The target was a Sel1 repeat family protein from Arundo donax, possibly a single domain of it: MYNISLCYNFGEGLAHDPVRAKKWLQLAADCGHKKALYECGIKLCAAGDKVKSLTYLELATRRGETAAAHMRDVIIESLSVANAQRALSDADKWKPRALHPRR

The starting binder was an antibody Fv, with VH and VL each numbered sequentially: VH: EVQLLESGGGLVQPGGSLRLSCAASGFDFGSYSMNWVRQAPGKGLEWVSSISGRYATTYYADSLKGRFTISRDNSKNTLYLQMNSLRAEDTAVYYCARLPSVKKAIWGQGTLVTVSS VL: QSVLTQPPSASGTPGQRVTISCTGTSSYGEIILGVSWYQQLPGTAPKLLIYGNDKLASGVPNRFSGSKSGTSASLAISGLRSEDFADYYCGTEYGLRAAYVFGGGTRLEIK

The predicted pose of the binder on its target:
């Protein structure tokens, strides 16, 4: 319950600790939170990792973050065919992280 | 020669419809996002709509949703804009453009649409 | 109203240098992938000057230059000539609600 709440409520408490803020954003993205996936994708693009950015933006788009779709399409057109295909294949293989221990 | 040529502009009454066409040549049309951009008399450039290359995903300016439809026919290297329910504020020169910010841009010469009673 | 802000006008005399700014209104909604600059001479279609923040388009003299710092971009024109009288627009992919956005434009007067 607590960890799921943090995934959907990323940003609360994040202003107190930038290192923790980055960790919680990544955890929320790993859980499939569409806004976290989008934000991670944007940050990866700004850092120059367009291949991984495309994977995250595609995942966000698939999960209903419609704001991500345009940037996804722009990045596809800026990449080689091979790199774009690799990023999209990684999105196809991606699975959300489970927060509950399997019992 | 790389070229974009718009056609289909003209005078139309409020509530009317027009279909704009843009013939592309000299580049791999199907690989690129294509755009419509308009400019009202004496005003700045306004992005209207785009359609992506790979997925043919369509995007529209918020104020124009539902009235305009962008489409493309890659076998004819042609971009279209179907404009319905036209209003006086839609009066502008309409440009066909390829607008990647990290790649070279291409502009057509524009076609004038006038919406007036 | 544009989400990219440009001054509405600028002026200079022949031989001078002028800069035109283009400033985004959001920390990551504008100017993420790079800024293009367009020149529009009276009665003509826009023409690309600069792409990718600072790269000259083919056939554009190197007295035109571009730069970007944070959410702000600049077009610099040195050695002003009378033929530089035009409207200048910045543009970039991705605004909050748009696939492409233009600045409001800057009219450059040569006195």
């Amino acid at each position: 319950m607590y960890n799921i709440s943090l995934c959907y409520n990323f940003g609360e408490g994040l202003a107190h600790d930038p290192v923790r803020a980055k960790k919680w954003l990544q955890l929320a993205a790993d859980c499939g939170h569409k806004k976290a996936l989008y934000e991670c994708g944007i940050k990866l693009c700004a850092a120059g990792d367009k291949v991984k950015s495309l994977t995250y933006l595609e995942l966000a788009t698939r999960r209903g973050e419609t704001a991500a779709a345009h940037m996804r399409d722009v990045i596809i057109e800026s990449l080689s065919v091979a790199n774009a295909q690799r990023a999209l294949s990684d999105a196809d293989k991606w699975k959300p992280r489970a927060l509950h221990p399997r019992r | 020669e790389v070229q974009l040529l718009e056609s289909g502009g003209g005078l139309v009454q409020p509530g009317g419809s027009l279909r704009l066409s843009c013939a592309a040549s000299g580049f791999d049309f199907g690989s690129y996002s294509m755009n419509w951009v308009r400019q009202a008399p004496g005003k700045g450039l306004e992005w209207v709509s785009s359609i992506s290359g790979r997925y043919a995903t369509t995007y529209y300016a918020d104020s124009l949703k539902g009235r305009f439809t962008i489409s493309r026919d890659n076998s004819k290297n042609t971009l279209y804009l179907q404009m319905n329910s036209l209003r006086a504020e839609d009066t502008a020169v309409y440009y066909c453009a390829r607008l990647p910010s990290v790649k070279k841009a291409i502009w057509g010469q524009g076609t004038l649409v006038t919406v007036s009673s | 109203q544009s989400v990219l802000t440009q001054p509405p006008s600028a002026s200079g005399t022949p031989g001078q240098r002028v800069t035109i700014s283009c400033t985004g209104t959001s920390s990551y909604g504008e100017i993420i992938l790079g800024v293009s600059w367009y020149q529009q001479l009276p009665g003509t279609a826009p023409k690309l000057l600069i792409y990718g923040n600072d790269k000259l388009a083919s056939g554009v003299p190197n007295r035109f230059s571009g730069s970007k710092s944070g959410t702000s971009a600049s077009l610099a024109i040195s050695g002003l000539r009378s033929e530089d009288f035009a409207d200048y627009y910045c543009g970039t992919e991705y605004g909050l609600r748009a696939a492409y956005v233009f600045g409001g434009g800057t009219r450059l007067e040569i006195k």

The site lay on the target's helices. VH hydrogen-bonded to its acidic Asp73 and Glu77 and packed against Arg72, Ile76 and Leu88. VL covered a largely nonpolar patch formed by target Ile42, Cys45, Met71 and Val74, and both chains touched target His70. All structures and changes in binding described here were computed, not measured. A script chose the mutations, and each variant was compared with its parent, the best design up to that point.

The first variant put phenylalanine in place of VL Leu33 and arginine in place of VL Leu96, and the predicted verdict on binding was favorable. Leu33, in CDR-L1, had packed against target Cys45 and Val74. Phenylalanine kept those contacts and added Met71 and Ile75, plausibly filling the nonpolar patch more fully. Position 96, in CDR-L3, made no steady contact with either side chain. The contacts pointed to the ring, but neither mutation was tested alone. Both were carried forward.

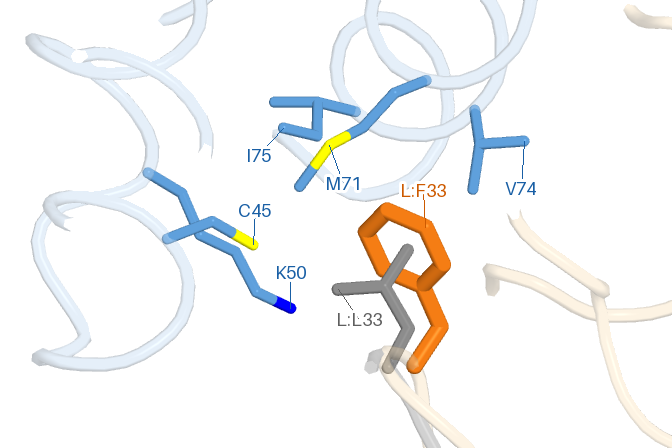
Phenylalanine in place of VL Leu33 near target Cys45, Met71, Val74 and Ile75, with the old side chain gray, the new one orange and target residues blue. Only one of the repeated predictions is pictured each time, with dashes for its possible hydrogen bonds; some don't hold up in repeat predictions, and the text doesn't count them.

Arginine in place of VH Ser33, with lysine in place of VH Arg54, amounted to a predicted downgrade. Ser33, in CDR-H1, had hydrogen-bonded to target Glu77 through both backbone and side chain, while Arg54, in CDR-H2, had rested on Leu88. The variant could not be placed reliably. Arginine may have been too long for serine's close fit, though the lysine could also have contributed.

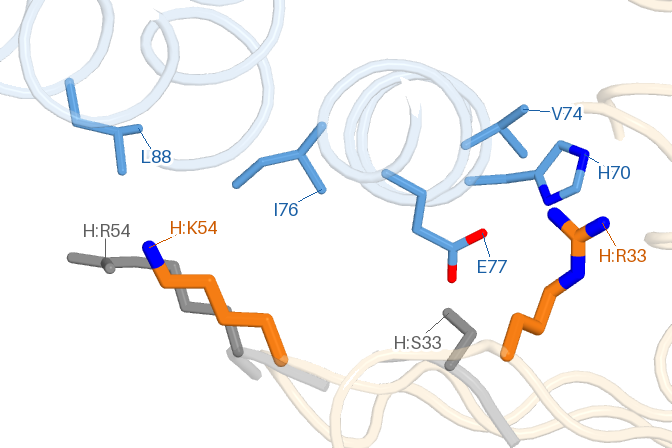
Arginine in place of VH Ser33 and lysine in place of VH Arg54, near target Ile76, Glu77 and Leu88.

With arginine in place of VH Val102, the binder was predicted to bind about as well as before. Valine, in CDR-H3, had packed against target Ser78. Arginine kept that contact and hydrogen-bonded to the backbone of Glu77 and Leu79, while VH Ser101 also engaged Glu77. The cost of stripping water from these polar groups may have offset the new bonds. The parent was retained.

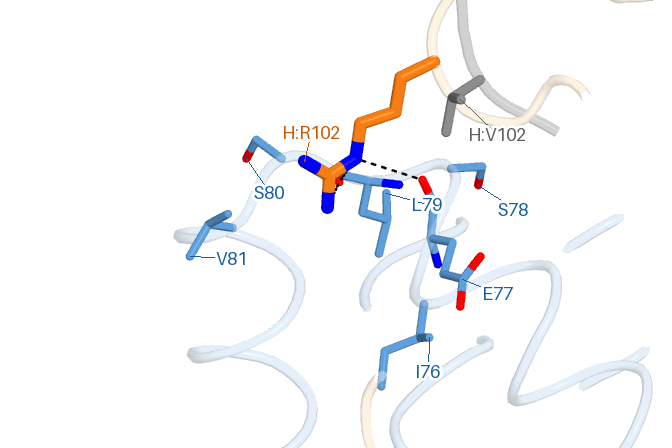
Arginine in place of VH Val102, near target Glu77, Ser78 and Leu79.

Aspartate in place of VL Gly34 impaired binding, according to the prediction. This CDR-L1 glycine had made no steady contact, whereas aspartate formed a salt bridge with target Lys50. VL Ile32 also gained packing on Ile42, and VL Gly95 a backbone hydrogen bond to Tyr38. These gains did not explain the loss; perhaps the loop needed glycine's backbone freedom.

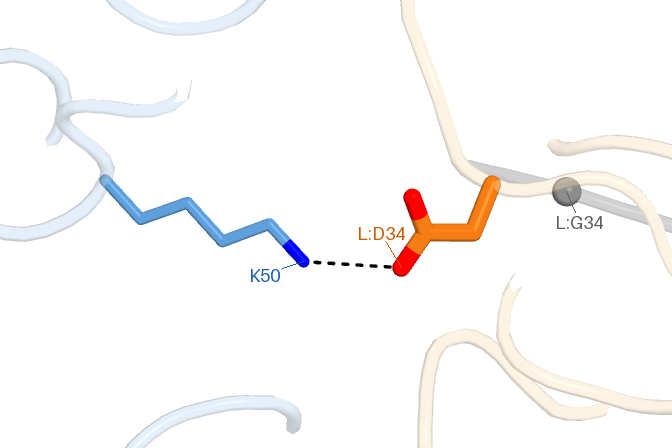
Aspartate in place of VL Gly34, near target Lys50.

In the variant with serine in place of VH Tyr55, the predicted hold on the target was far weaker. This CDR-H2 tyrosine had lain against target Arg72, and without it no convincing binding pose emerged. An aromatic ring offers a broad face to arginine's long chain and flat charged tip, a surface that serine presumably could not replace.

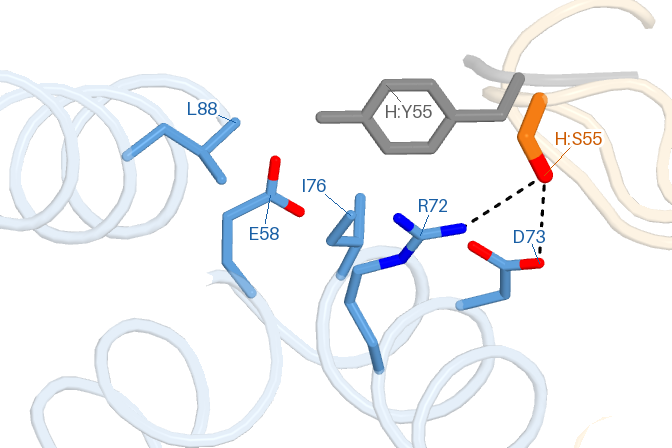
Serine in place of VH Tyr55, near target Arg72, Asp73 and Ile76.

Once asparagine was put in place of VH Arg54 and lysine in place of VH Tyr59, the binder was expected to grip far more loosely than the parent. Arg54 had touched target Leu88. Tyr59, also in CDR-H2, had packed on His70 and hydrogen-bonded to its backbone and to Asp73. The variant's position was uncertain. Losing both tyrosine's ring and its hydroxyl was a plausible cause, although the asparagine's share could not be separated.

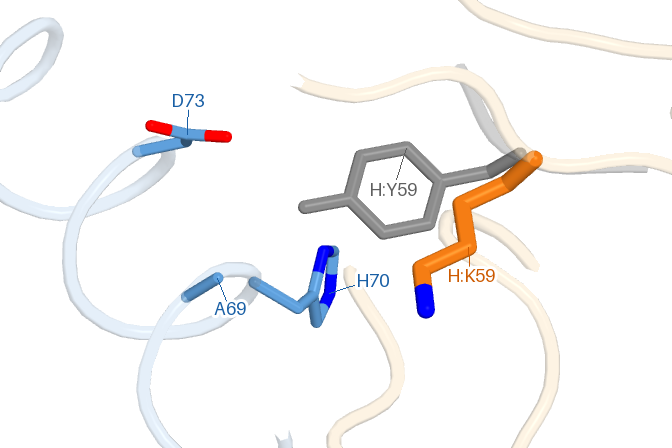
Lysine in place of VH Tyr59, laid onto the parent's pose near target Ala69, His70 and Asp73.

For arginine in place of VL Ile32, the computed verdict was unfavorable. The CDR-L1 isoleucine had packed against target Cys45, and the variant yielded no dependable pose. A long, charged side chain probably suited this nonpolar patch poorly.

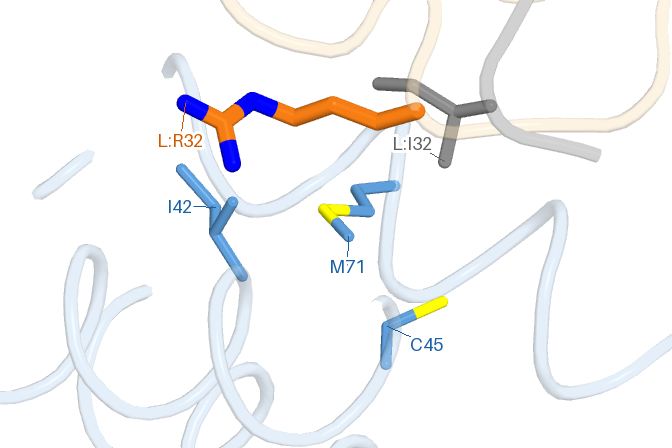
Arginine in place of VL Ile32, near target Ile42, Cys45 and Met71.

Arginine in place of VH Gly53, together with tryptophan in place of VH Tyr55, was a large predicted downgrade. Gly53, in CDR-H2, had only grazed target Glu77, and Tyr55 had packed on Arg72. No trustworthy arrangement of the complex was found. Both mutations added bulk to a loop lying close to the target, so either could have crowded it.

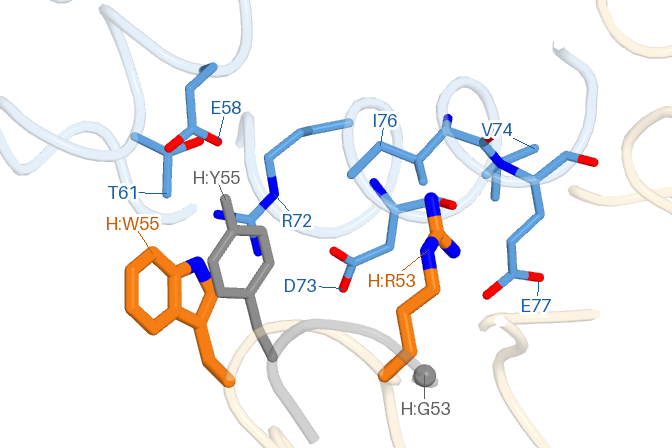
Arginine in place of VH Gly53 and tryptophan in place of VH Tyr55, laid onto the parent's pose near target Arg72, Ile76 and Glu77.

Proline in place of VL Ile32 made the binder bind worse in the model. Proline kept isoleucine's contact with target Cys45 and added Met71, but the binder shifted. VL Glu30 now touched Lys43 and Ala46, and VL Glu93 hydrogen-bonded to His70. Taken with the arginine variant, this suggested that position 32 needed isoleucine's shape as well as its nonpolar character, with proline perhaps distorting the loop.

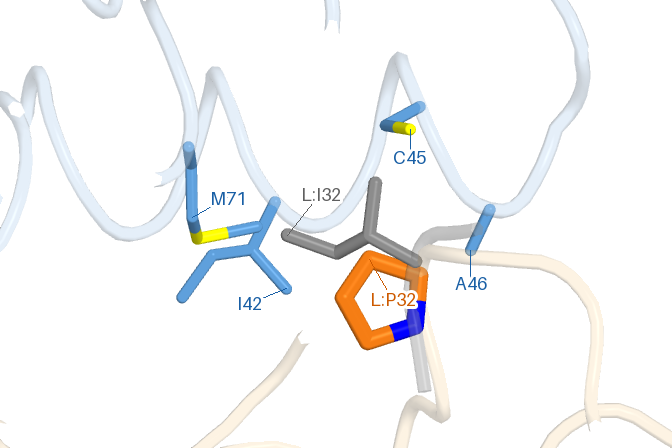
Proline in place of VL Ile32 near target Cys45, Ala46 and Met71, with the parent laid onto the new pose.

Tyrosine in place of VH Arg54 was predicted to improve binding. Arginine had packed only on target Leu88, whereas tyrosine covered Ile76 too, and an uncharged ring likely suited these aliphatic residues better. Elsewhere, VH Tyr55 gained contact with Ile76, VL Ile32 with Met71, and VL Glu93 hydrogen-bonded to His70, while VL Phe33 lost Cys45 and Ile75. This variant became the parent.

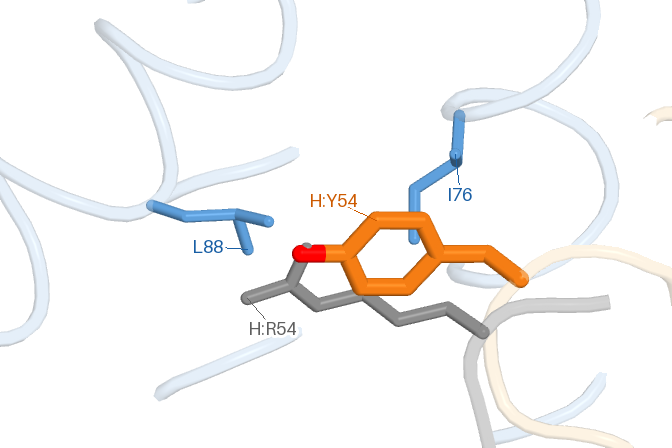
Tyrosine in place of VH Arg54, near target Ile76 and Leu88.

With lysine in place of VL Phe33, the computed hold on the target was much weaker. Phenylalanine had packed against target Met71 and Val74, and the lysine variant had no well-defined pose. Since leucine and phenylalanine had both been accommodated here, burying a charge against nonpolar side chains was the likely problem.

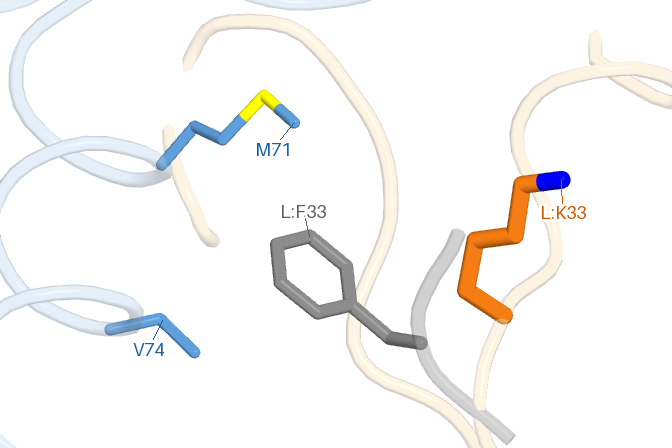
Lysine in place of VL Phe33, laid onto the parent's pose near target Met71 and Val74.

Once aspartate stood in place of VL Glu93, the binder was expected to grip more tightly than the parent. Both acids hydrogen-bonded from CDR-L3 to target His70, so the contacts alone did not explain the gain. The shorter side chain may have made the same bond while giving up less flexibility. The mutation was carried forward.

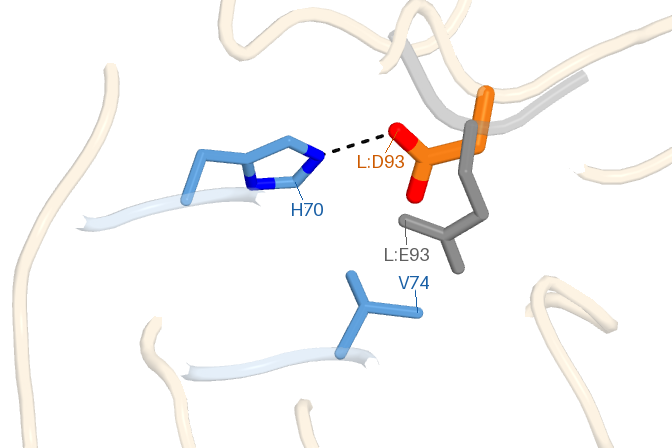
Aspartate in place of VL Glu93, near target His70 and Val74.

For glutamate in place of VL Ile31, combined with proline in place of VL Ala98, the predicted verdict was strongly unfavorable. Position 31, in CDR-L1, had no steady target contact before or after, and position 98, in CDR-L3, packed on target His70 either way. VL Ile32 gained Val74, while VL Phe33 exchanged Met71 for Ser78. That hinted at a disturbed CDR-L1, but did not clearly account for so large a loss.

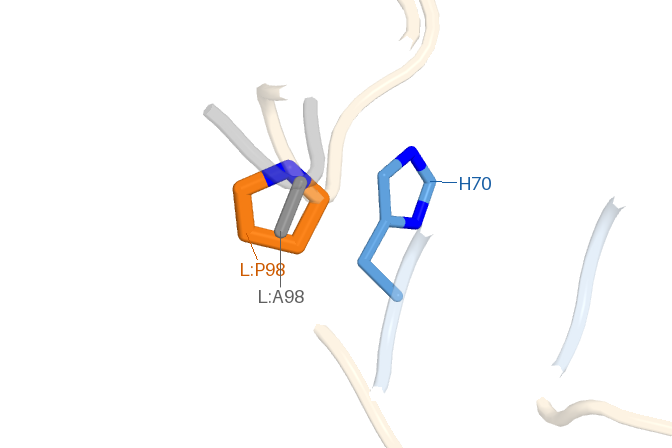
Proline in place of VL Ala98, one of this variant's two mutations, near target His70.

Arginine in place of VH Gly53, paired with leucine in place of VL Asp93, counted as a major downgrade in predicted binding. The glycine's backbone had hydrogen-bonded to target Glu77, and the aspartate to His70. The variant could not be positioned with confidence. Leucine's side chain cannot form a hydrogen bond, and arginine at 53 had now appeared in two poor variants, so both mutations were suspect.

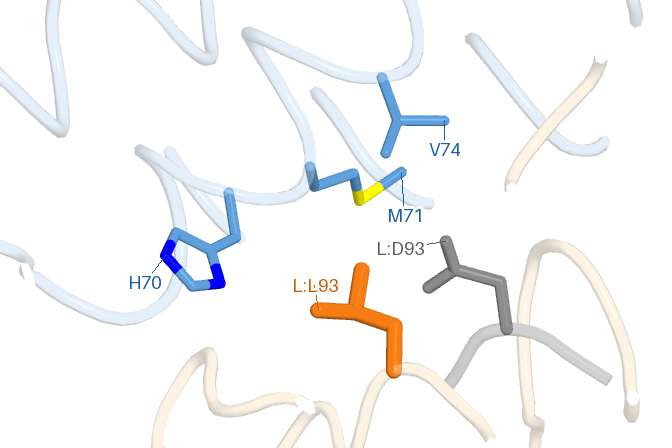
Leucine in place of VL Asp93, near target His70, Met71 and Val74.

Proline in place of VL Ala98, this time alone, left predicted binding about the same. Like alanine, it packed against target His70, and the parent was retained. This implicated Glu31, alone or together with proline, in the earlier loss. Ile31 may have supported its loop without steadily touching the target.

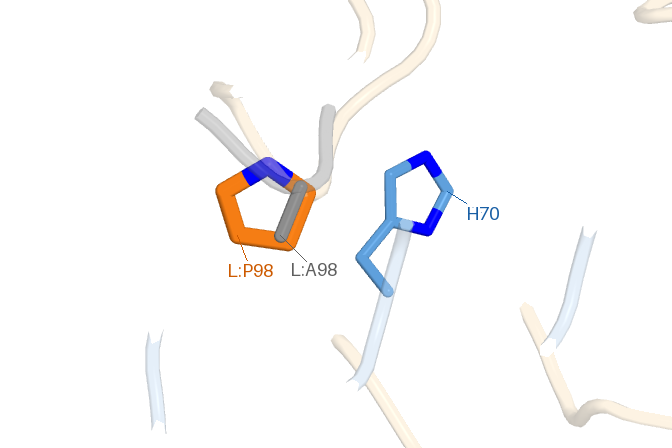
Proline in place of VL Ala98 as a single mutation, near target His70.

The best design overall carried VH Tyr54 and VL Phe33, Asp93 and Arg96, and was predicted to bind far better than the starting Fv: VH: EVQLLESGGGLVQPGGSLRLSCAASGFDFGSYSMNWVRQAPGKGLEWVSSISGYYATTYYADSLKGRFTISRDNSKNTLYLQMNSLRAEDTAVYYCARLPSVKKAIWGQGTLVTVSS VL: QSVLTQPPSASGTPGQRVTISCTGTSSYGEIIFGVSWYQQLPGTAPKLLIYGNDKLASGVPNRFSGSKSGTSASLAISGLRSEDFADYYCGTDYGRRAAYVFGGGTRLEIK

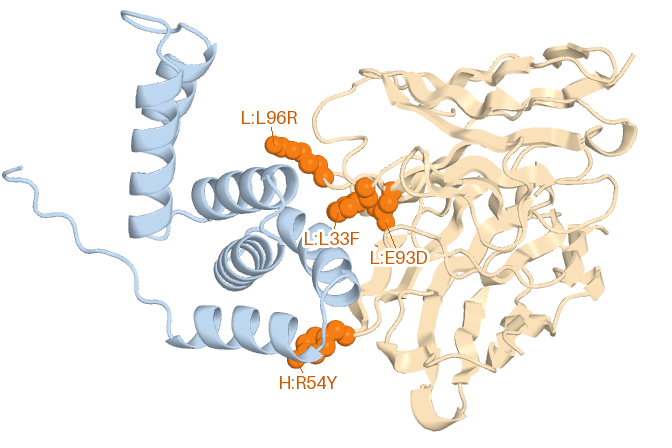
The whole final complex, with the target pale blue, the binder pale orange and side chains that differ from the start shown as orange spheres.

Its modelled interface was moderately confident. In it, VL Arg96 formed a salt bridge with target Glu39 and packed on Ile42, so that mutation may have contributed after all. VH Tyr55 also hydrogen-bonded to target Glu58.

On VH, the predictions favored tyrosine at 54 against target Ile76 and Leu88, and at 55 against Arg72. The best design also kept Tyr59 against His70 and Asp73, Ser52 and Thr57 bonding to Asp73, and the small Ser33 and Gly53 bonding to Glu77. On VL, they favored isoleucine at 32 and a nonpolar residue such as phenylalanine at 33, over target Met71 and Val74, with a short acid at 93 for His70. VH 102 tolerated arginine and VL 98 tolerated proline, without predicted benefit.

The predictions argued against charged side chains at VL 32 and 33, proline at VL 32, aspartate at VL 34 and serine at VH 55. Less certainly, because these were tried only in pairs, they disfavored arginine at VH 33 or 53, loss of VH Tyr59 or of the acid at VL 93, and glutamate at VL 31. Overall they favored aromatic packing and compact hydrogen-bonding groups, and an extra salt bridge or hydrogen bond was no guarantee of tighter predicted binding.